# A Greasy Ridge Among Charges: A Nanobody Against a Bacterial DUF5615 Domain

How does a small protein hold a surface that is oily in one place and charged in the next? That is the problem here. The target is a DUF5615 domain-containing protein from bacteria, and the binder is a nanobody. The site is mostly helical: leucine and isoleucine side chains want greasy partners, while arginine, aspartate and glutamate close by want opposite charges or hydrogen bonds. A binder has to serve both kinds of neighbor at once.

Every structure and every outcome in this talk is computed by a prediction model; none has been measured at the bench.

Target sequence: MKIYADENIERSIVEGLRRRRIEVISARELGYHGKSDEFHIKKASELKAVILTHDVDFIKMAQEAKANHCGIIFSHPKNVTIGQCIRDVELIVSILTDEDMQNHIEFL

Starting nanobody: EVQLVESGGGLVQAGGSLRLSCAASGSISDKGRWGWYRQAPGKQRVVVASILANGRALYSNSVKGRFTISRDNAKNTVYLQMNSLKPEDTAVYYCWLSDEDGEEYWGQGTQVTVSS

In silico complex, binder last:
Amino acid sequence: MKIYADENIERSIVEGLRRRRIEVISARELGYHGKSDEFHIKKASELKAVILTHDVDFIKMAQEAKANHCGIIFSHPKNVTIGQCIRDVELIVSILTDEDMQNHIEFL
Amino acid sequence: EVQLVESGGGLVQAGGSLRLSCAASGSISDKGRWGWYRQAPGKQRVVVASILANGRALYSNSVKGRFTISRDNAKNTVYLQMNSLKPEDTAVYYCWLSDEDGEEYWGQGTQVTVSS
């Protein structure tokens, strides 16, 4: 399972996941600053990656447009810390398959 | 210091049921994450079920529909109800906890053996 971290995901989350041998594609590292949510959804789908985001607009867009996606993991910083987010993503990657994540939204 | 104590393992015939319990000693947050891992002979330890802080339960495809994870925050205890057991479920089952700060704790393991 590949993770597409949007540009708002903390560097420490990206690095923490990589230390746990999880493949993470960082929108920030690819220079996708200022791109729309539609751009990120399309890019993650092309990469067959699950989106990791703090932004509820991804959820609204996926639900309203009924667009196919490879999965979305939503984390609100008020609900989980950086360390908790890393652990929850690790659990999801360890338990769920790419097929389980198709068009699925996992809330942390 | 948190210690996890597992119970409920044993020998059971195929098609039978077992309920594993894991109690945490010490002070833990209700924001912890719990899981059950298993390690079959010659295999890697793998997660089979987990419960997130928000109460969301995750199951591997090998146990989905047969196993149920639940927790009782008042007792600092997690349970694994294992139904329709198969010989391939034979393993040492480990309780796992990740606390609010990301510290991990492991139980000693309890043997589950499913005979045909």
């Amino acid at each position: 399972m590949k993770i597409y971290a949007d540009e708002n995901i903390e560097r420490s989350i990206v690095e923490g996941l990589r230390r746990r041998r999880i493949e993470v594609i960082s929108a920030r590292e690819l220079g996708y600053h200022g791109k729309s949510d539609e751009f990120h959804i399309k890019k993650a789908s092309e990469l067959k990656a699950v989106i990791l985001t703090h932004d509820v607009d991804f959820i609204k867009m996926a639900q309203e447009a009924k667009a196919n996606h490879c999965g979305i993991i939503f984390s609100h910083p008020k609900n989980v810390t950086i360390g908790q987010c890393i652990r929850d993503v690790e659990l999801i990657v360890s338990i769920l398959t790419d097929e389980d994540m198709q068009n699925h939204i996992e809330f942390l | 210091e948190v210690q996890l104590v597992e119970s409920g393992g044993g020998l059971v015939q195929a098609g039978g049921s077992l309920r594993l319990s894991c109690a945490a000693s010490g002070s833990i947050s209700d924001k912890g994450r719990w899981g059950w891992y298993r390690q079959a002979p010659g295999k890697q330890r793998v997660v089979v079920a987990s419960i997130l802080a928000n109460g969301r339960a995750l199951y591997s495809n090998s146990v989905k529909g047969r196993f149920t994870i639940s927790r009782d925050n008042a007792k600092n205890t997690v349970y694994l109800q294992m139904n329709s057991l198969k010989p391939e479920d034979t393993a040492v089952y480990y309780c796992w906890l990740s606390d609010e700060d990301g510290e991990e704790y492991w139980g000693q393991g309890t043997q589950v053996t499913v005979s045909s």

Residues are numbered sequentially along each chain, so these are not standard antibody numbers.

In the starting model, the binder's Arg33, in CDR1, forms a salt bridge with the target's Asp88 and packs against Gln84 and Leu91. From CDR2, Ser50 touches Leu91, Leu58 covers Ile92 and Ile95, Asn54 hydrogen-bonds to the backbone of Phe107, and Arg56 pairs with Glu106. From CDR3, Trp96 lies on Leu91, Glu104 pairs with Arg87, and the backbone of Glu100 hydrogen-bonds to Gln84. The framework's Val47 adds contact with Ser94 and Ile95.

Each trial is compared with the parent, meaning the best design so far.

## N54R

The first trial makes one replacement in CDR2, N54R, and it is predicted to be neutral. The parent stays as it is. Asn54 uses its side chain to hydrogen-bond to the backbone of the target's Phe107. Arg54 bonds to the backbone of Leu108 instead and packs against that residue, while Arg33 loses its contact with Leu91. One polar anchor is exchanged for another, which may be why the prediction hardly moves.

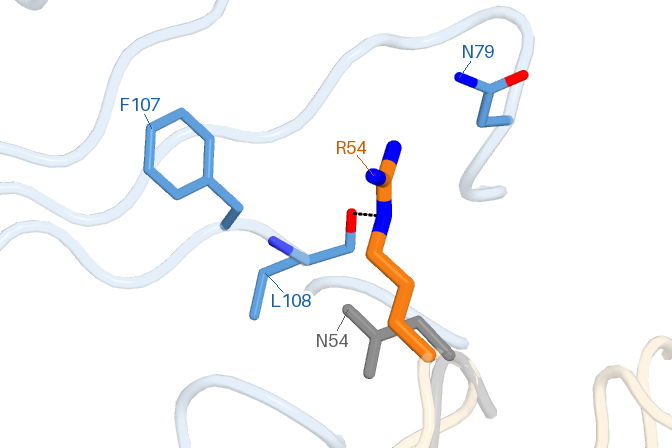
Close-up of N54R with the target's Asn79, Phe107 and Leu108; the old side chain is gray, the new one orange and the target's residues blue. Only one of the repeated predictions is pictured each time, with dashes for its possible hydrogen bonds; a bond that most other predictions lack is treated as absent in the text.

## R33F, S50P and L58Q

Three replacements arrive together: R33F in CDR1, with S50P and L58Q in CDR2. The design is expected to be a much weaker binder, and the parent is kept. The model finds no reliable placement for it, so there are no new contacts to interpret. Two mismatches are plausible causes: Phe33 can offer the target's Asp88 neither a charge nor a hydrogen bond, and Gln58 brings a polar group to greasy Ile92 and Ile95. The trial cannot divide the blame.

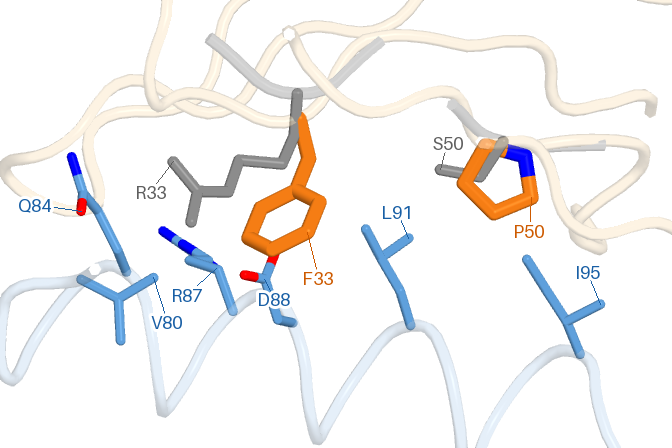
Close-up of R33F and S50P, laid onto the earlier design's pose, with the target's Val80, Gln84, Arg87, Asp88, Leu91 and Ile95.

## E104D

This trial shortens one acid in CDR3, E104D. Computed binding is essentially unchanged, and the parent carries on with Glu104. That glutamate packs against the target's Arg87 and forms a salt bridge with it. Asp104 has the same charge on a shorter side chain, and in this model it makes only marginal contact with Arg87. Keeping the negative charge nearby may be enough to hold the prediction level.

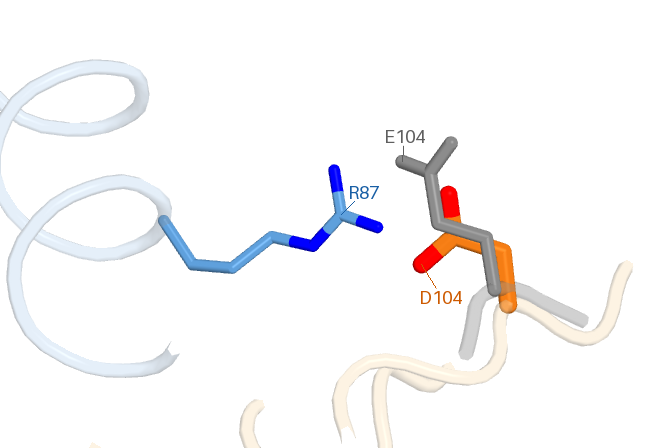
Close-up of E104D with the target's Arg87.

## S50A, Y59R and E104D

E104D returns, now joined by two CDR2 replacements, S50A and Y59R. The trio comes out ahead in the prediction and becomes the new parent. Ala50 still packs on the target's Leu91, Arg59 sits as loosely beside Ile95 and Leu96 as Tyr59 did, and Asp104 now keeps its salt bridge with Arg87. Elsewhere, Leu52 reaches Asp88, Leu58 reaches Leu91, and Ser98 hydrogen-bonds to Arg87.

E104D alone was neutral, so the gain probably needs one or both of the others. Ala50 suits a greasy neighbor better than serine does, but no trial isolates it.

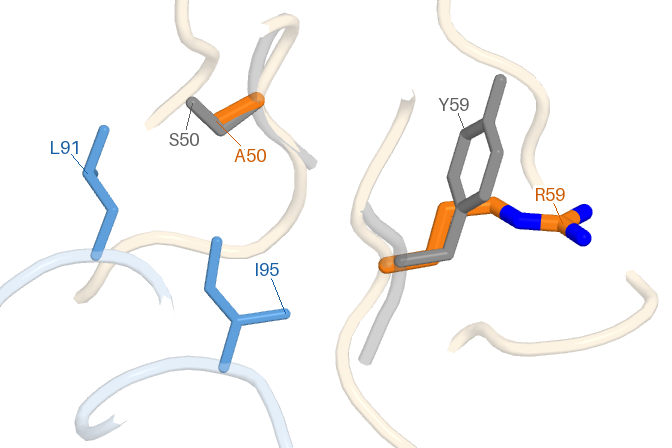
Close-up of S50A and Y59R with the target's Leu91 and Ile95.

## R33H, N54M and E100Q

One replacement falls in each CDR: R33H, N54M and E100Q. Together they are predicted to be strongly deleterious, so the parent is unchanged. Again the model cannot settle on a dependable pose, and the contacts cannot say which change matters most. One likely cost is at position 54, where methionine's side chain cannot replace asparagine's hydrogen bond to the backbone of the target's Phe107.

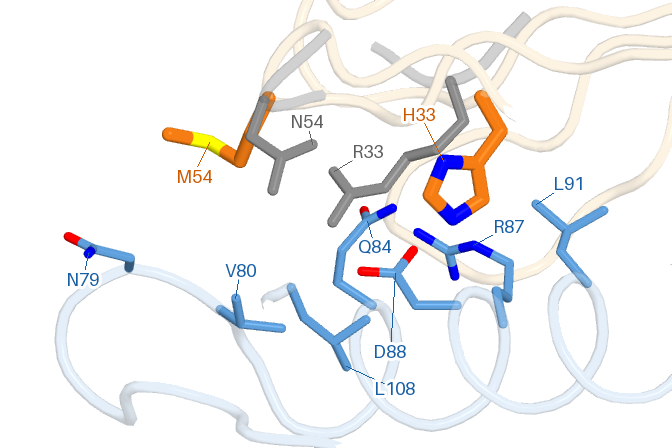
Close-up of R33H and N54M with the target's Asn79, Val80, Gln84, Arg87, Asp88, Leu91 and Leu108.

## R33T, L52I and R56K

These three replacements look mild on paper: R33T, L52I and R56K. Even so, computed binding goes down sharply, and the parent stands. Much of the interface survives. Thr33 hydrogen-bonds to the target's Asp88, Ile52 still packs there, and Lys56 keeps the salt bridge with Glu106. What disappears is Arg33's packing on Gln84 and Trp96's packing on Arg87. Threonine may simply be too small to cover Gln84, though the contacts do not fully account for so large a drop.

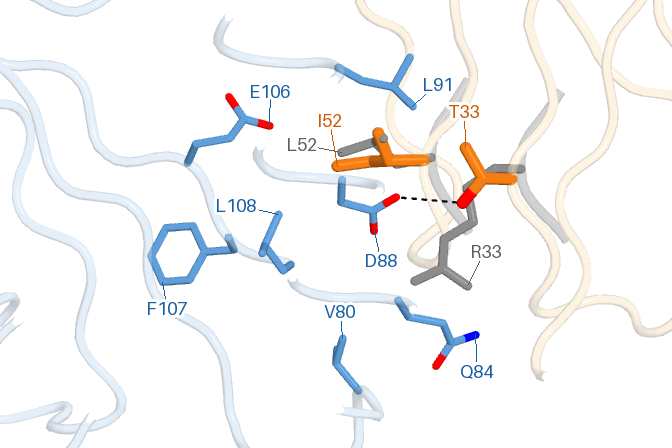
Close-up of R33T and L52I with the target's Val80, Gln84, Asp88, Leu91, Glu106, Phe107 and Leu108.

## S98E

Here a single CDR3 serine becomes an acid, S98E. It is expected to be a far weaker binder, and the parent keeps Ser98. Locally this is a surprise, because Glu98 replaces a hydrogen bond to the target's Arg87 with packing and a salt bridge. Meanwhile, Leu58 loses Leu91 and Trp96 loses Arg87. CDR3 is already rich in acids, so one more negative charge may cost more in repulsion than it earns from an arginine that Asp104 already serves.

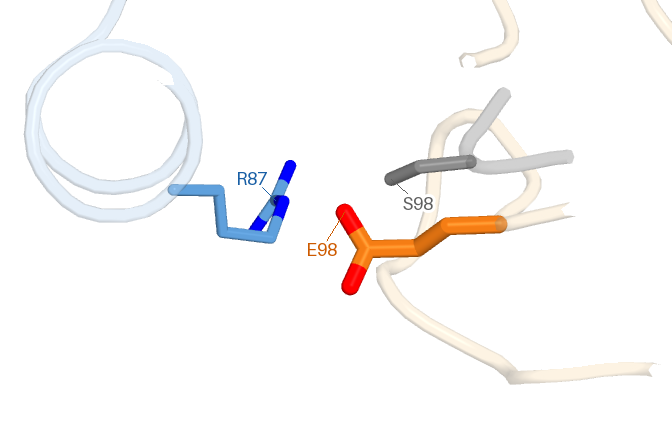
Close-up of S98E with the target's Arg87.

## L52F and R56A

Two CDR2 replacements are paired, L52F and R56A. The pair falls far behind in the prediction and is not carried forward. Phe52 actually spreads over more of the target, touching Asp88, Leu91, Ile92 and Leu108. Ala56, however, gives up the salt bridge with Glu106 and barely meets that residue. The lost charge pair is a reasonable suspect, but phenylalanine's bulk could also contribute, and the two are never separated.

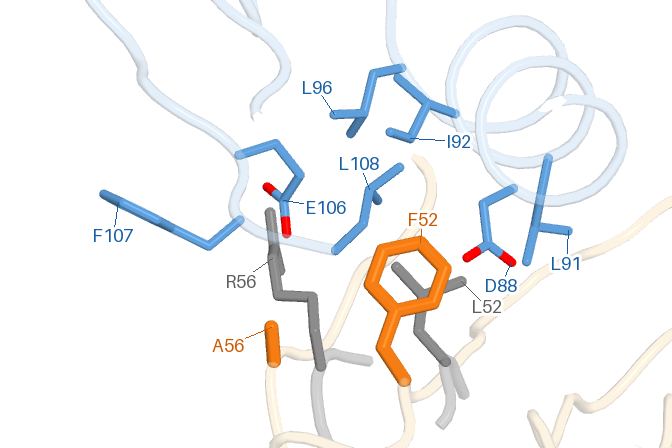
Close-up of L52F and R56A with the target's Asp88, Leu91, Ile92, Leu96, Glu106, Phe107 and Leu108.

## R33H, R59L and W96Y

This trial combines R33H, R59L and W96Y, and it is predicted to be deleterious, plainly though not drastically. The parent remains. His33 packs on the target's Arg87 and Leu91 and hydrogen-bonds to Asp88, but it gives up Gln84. Tyr96 keeps only a faint touch on Arg87, where Trp96 had packed on both Arg87 and Leu91. Leu59 stays peripheral. The smaller aromatic ring at 96 probably covers less surface, although the other changes may share the cost.

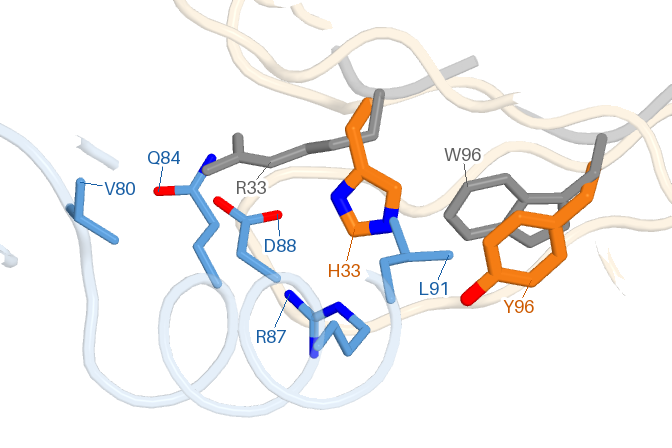
Close-up of R33H and W96Y with the target's Val80, Gln84, Arg87, Asp88 and Leu91.

## L58V and E100L

L58V trims a greasy CDR2 residue while E100L removes an acid from CDR3. Computed binding drops heavily, and the parent is retained. Leu58 had packed on the target's Leu91, Ile92 and Ile95; Val58 holds only Ile95. At position 100, the backbone hydrogen bond to Gln84 gives way to a glancing contact. Valine's smaller side chain likely leaves part of the greasy patch uncovered, but the trial does not isolate that effect.

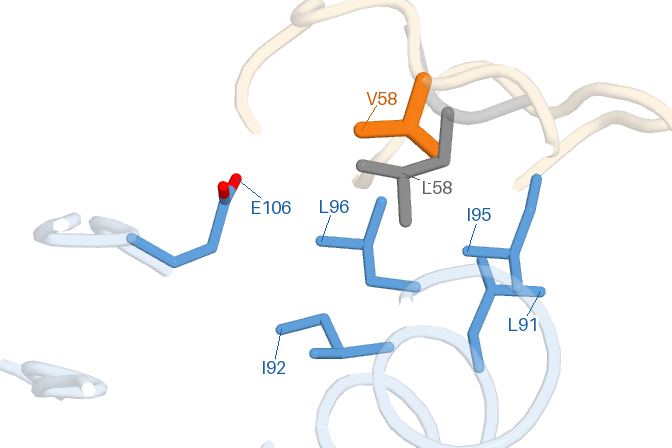
Close-up of L58V with the target's Leu91, Ile92, Ile95, Leu96 and Glu106.

## R33Q

A single replacement in CDR1, R33Q, is predicted to be beneficial, and it becomes the new parent. Arg33 had a salt bridge with the target's Asp88 and packed on Gln84. Gln33 gives up the charge but still packs on Gln84, and its side chain hydrogen-bonds to Gln84's backbone and to both Arg87 and Asp88. The backbone of Lys31 also gains a hydrogen bond to Gln84.

There are losses too, including Lys64's salt bridge with Asp100. A neutral amide may suit this spot because it can bond to Asp88 without setting a positive charge against Arg87.

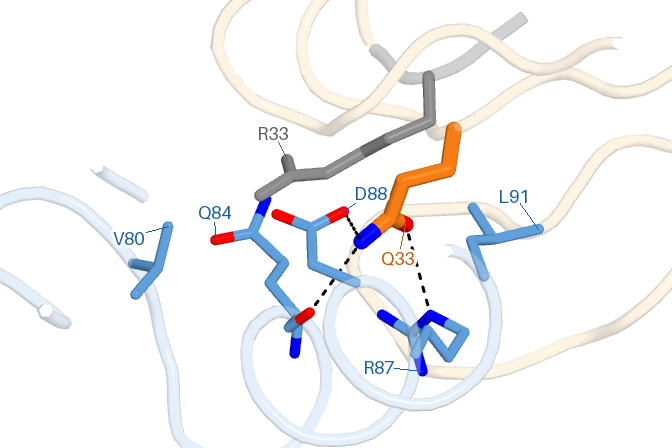
Close-up of R33Q with the target's Val80, Gln84, Arg87, Asp88 and Leu91.

## A53P

Next comes A53P, alone in CDR2. It is expected to be a weaker binder, so Ala53 stays in the parent. Ala53 packs on the target's Gln84, and its backbone hydrogen-bonds to Asp88. Pro53 packs on both residues but loses that bond, and Lys31 and Gln33 lose theirs to Gln84, even as Gln33 finds new contacts with Arg87 and Leu91. Proline has no backbone hydrogen to donate, which may be why the Asp88 bond disappears.

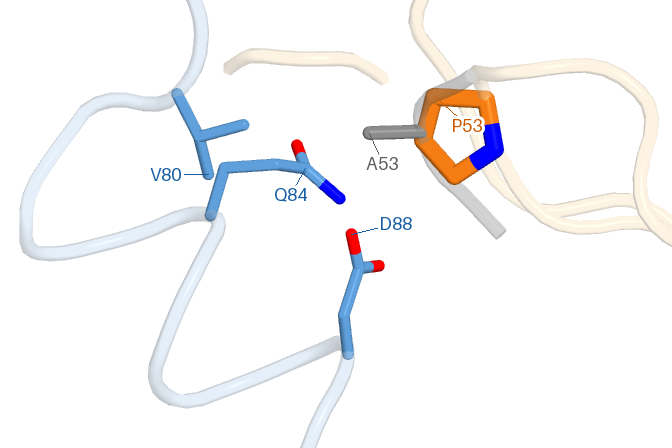
Close-up of A53P with the target's Val80, Gln84 and Asp88.

## R59Y and G102L

R59Y restores the starting residue in CDR2, and G102L gives CDR3 a side chain where it had none. The pair comes out ahead in the prediction and replaces the parent. Tyr59 remains at the margin, near the target's Ile95 and Leu96. Gly102 had barely met Arg87; Leu102 packs on Gly83 and Arg87, and its backbone hydrogen-bonds to Arg87. Gln33 and Trp96 also pack on Arg87 now. The new contacts point toward leucine's added greasy surface, but the two replacements are not tested apart.

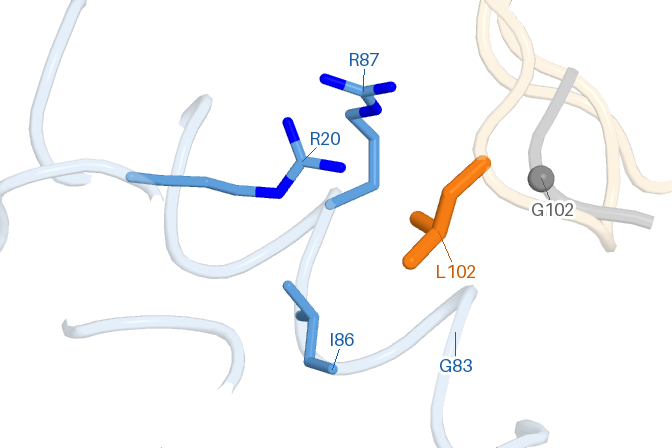
Close-up of G102L with the target's Arg20, Gly83, Ile86 and Arg87.

## N54P, S98N and D104E

This trial joins N54P, S98N and D104E. The result is predicted to be strongly deleterious, and the parent holds. No trustworthy pose emerges, so its contacts explain nothing directly. Glu104 served the starting design about as well as Asp104, which makes it a less obvious culprit. Pro54 cannot make the side-chain hydrogen bond that Asn54 gives the backbone of the target's Phe107, a plausible part of the loss.

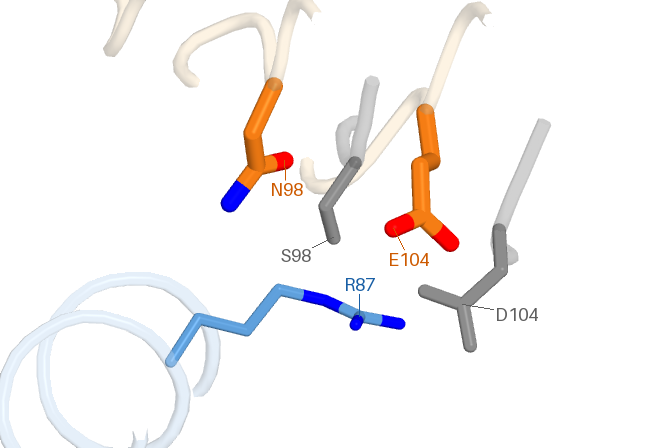
Close-up of S98N and D104E with the target's Arg87.

## A53R, E100Y and L102W

Three larger side chains go in together: A53R, E100Y and L102W. The prediction places this design far behind, and the parent is unchanged. Arg53 does gain a salt bridge with the target's Asp88, and Trp102 packs on Arg20, Gly83 and Ile86. Yet Trp102 loses Arg87, Tyr100 finds no steady partner, and the backbone bonds from Lys31 to Gln84 and from position 53 to Asp88 are gone. The added bulk may be shifting the loops out of a good fit.

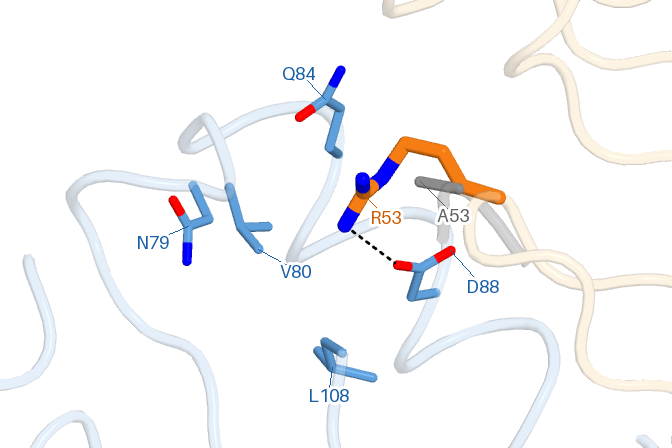
Close-up of A53R with the target's Asn79, Val80, Gln84, Asp88 and Leu108.

## A57P

A57P changes one CDR2 residue and is predicted to be neutral; the parent keeps Ala57. Neither alanine nor proline has a steady contact with the target here. With no interaction to gain or lose, a flat result is unsurprising.

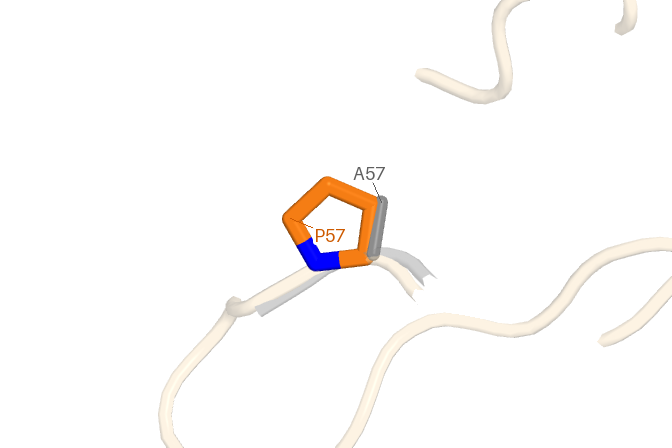
Close-up of A57P, with no target residue close enough to be drawn.

## A50M, L58F and D104R

The trial combines A50M, L58F and D104R. It is expected to be a much weaker binder, and the parent is not replaced. The model offers no dependable pose. The clearest mismatch is Arg104, which brings a positive charge toward the target's Arg87, where Asp104 had formed a salt bridge. Met50 and Phe58 are also larger than the residues they replace, and their share cannot be told apart.

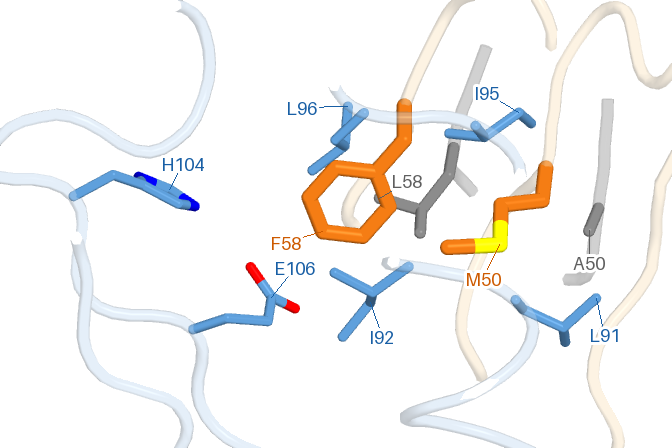
Close-up of L58F and A50M with the target's Leu91, Ile92, Ile95, Leu96, His104 and Glu106.

## The design that leads

The overall best is the parent set by R59Y with G102L. It differs from the starting nanobody by R33Q, S50A, G102L and E104D, since position 59 is back to tyrosine. It is predicted to be a far stronger binder than the start, with a confidently modelled interface.

Final nanobody: EVQLVESGGGLVQAGGSLRLSCAASGSISDKGQWGWYRQAPGKQRVVVAAILANGRALYSNSVKGRFTISRDNAKNTVYLQMNSLKPEDTAVYYCWLSDEDLEDYWGQGTQVTVSS

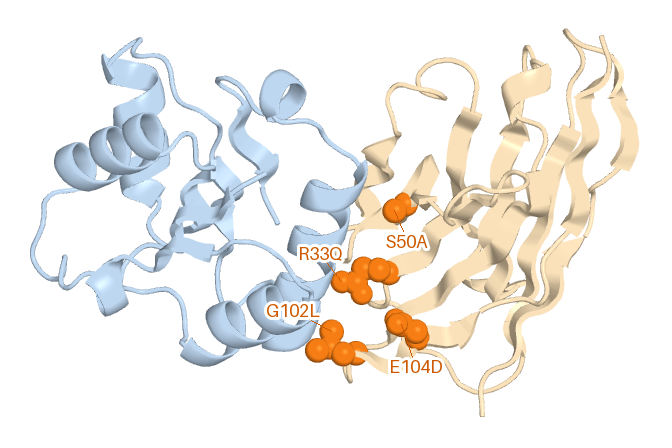
The whole final complex, with the target in pale blue, the binder in pale orange and the side chains that differ from the start as orange spheres.

## What this target wants from a binder

The predictions favor a greasy center. Leu58 covers the target's Ile92 and Ile95, Leu52 reaches Leu91 and Ile92, and Trp96 packs on Leu91 and Arg87. Every substitute tried at these positions sits in a losing combination, so keeping the originals is the safer choice, though none was tested alone. Small Ala50 fits beside Leu91; proline and methionine there appear only in designs that fail.

Around that center, polar partners need matching. At position 33, glutamine has the clearest support, because it was tested alone. Arg56 pairs with Glu106, and losing that pair looks risky, yet lysine keeps it in a design that still falls far behind. Asn54 is a sound choice for reaching the Phe107 backbone; arginine is tolerated there, while methionine and proline occur only in failed combinations.

Arg87 favors an acid at position 104, a modest serine at 98 and, probably, leucine at 102. More charge is not automatically better, as S98E shows. At position 53, the predictions favor alanine over proline, and arginine has no support. Positions 57 and 59 look more forgiving and are poor places to seek large gains.

The broad lesson is to cover the leucines and isoleucines, answer each charge with a fitting partner, and be wary of a new contact that disturbs its neighbors.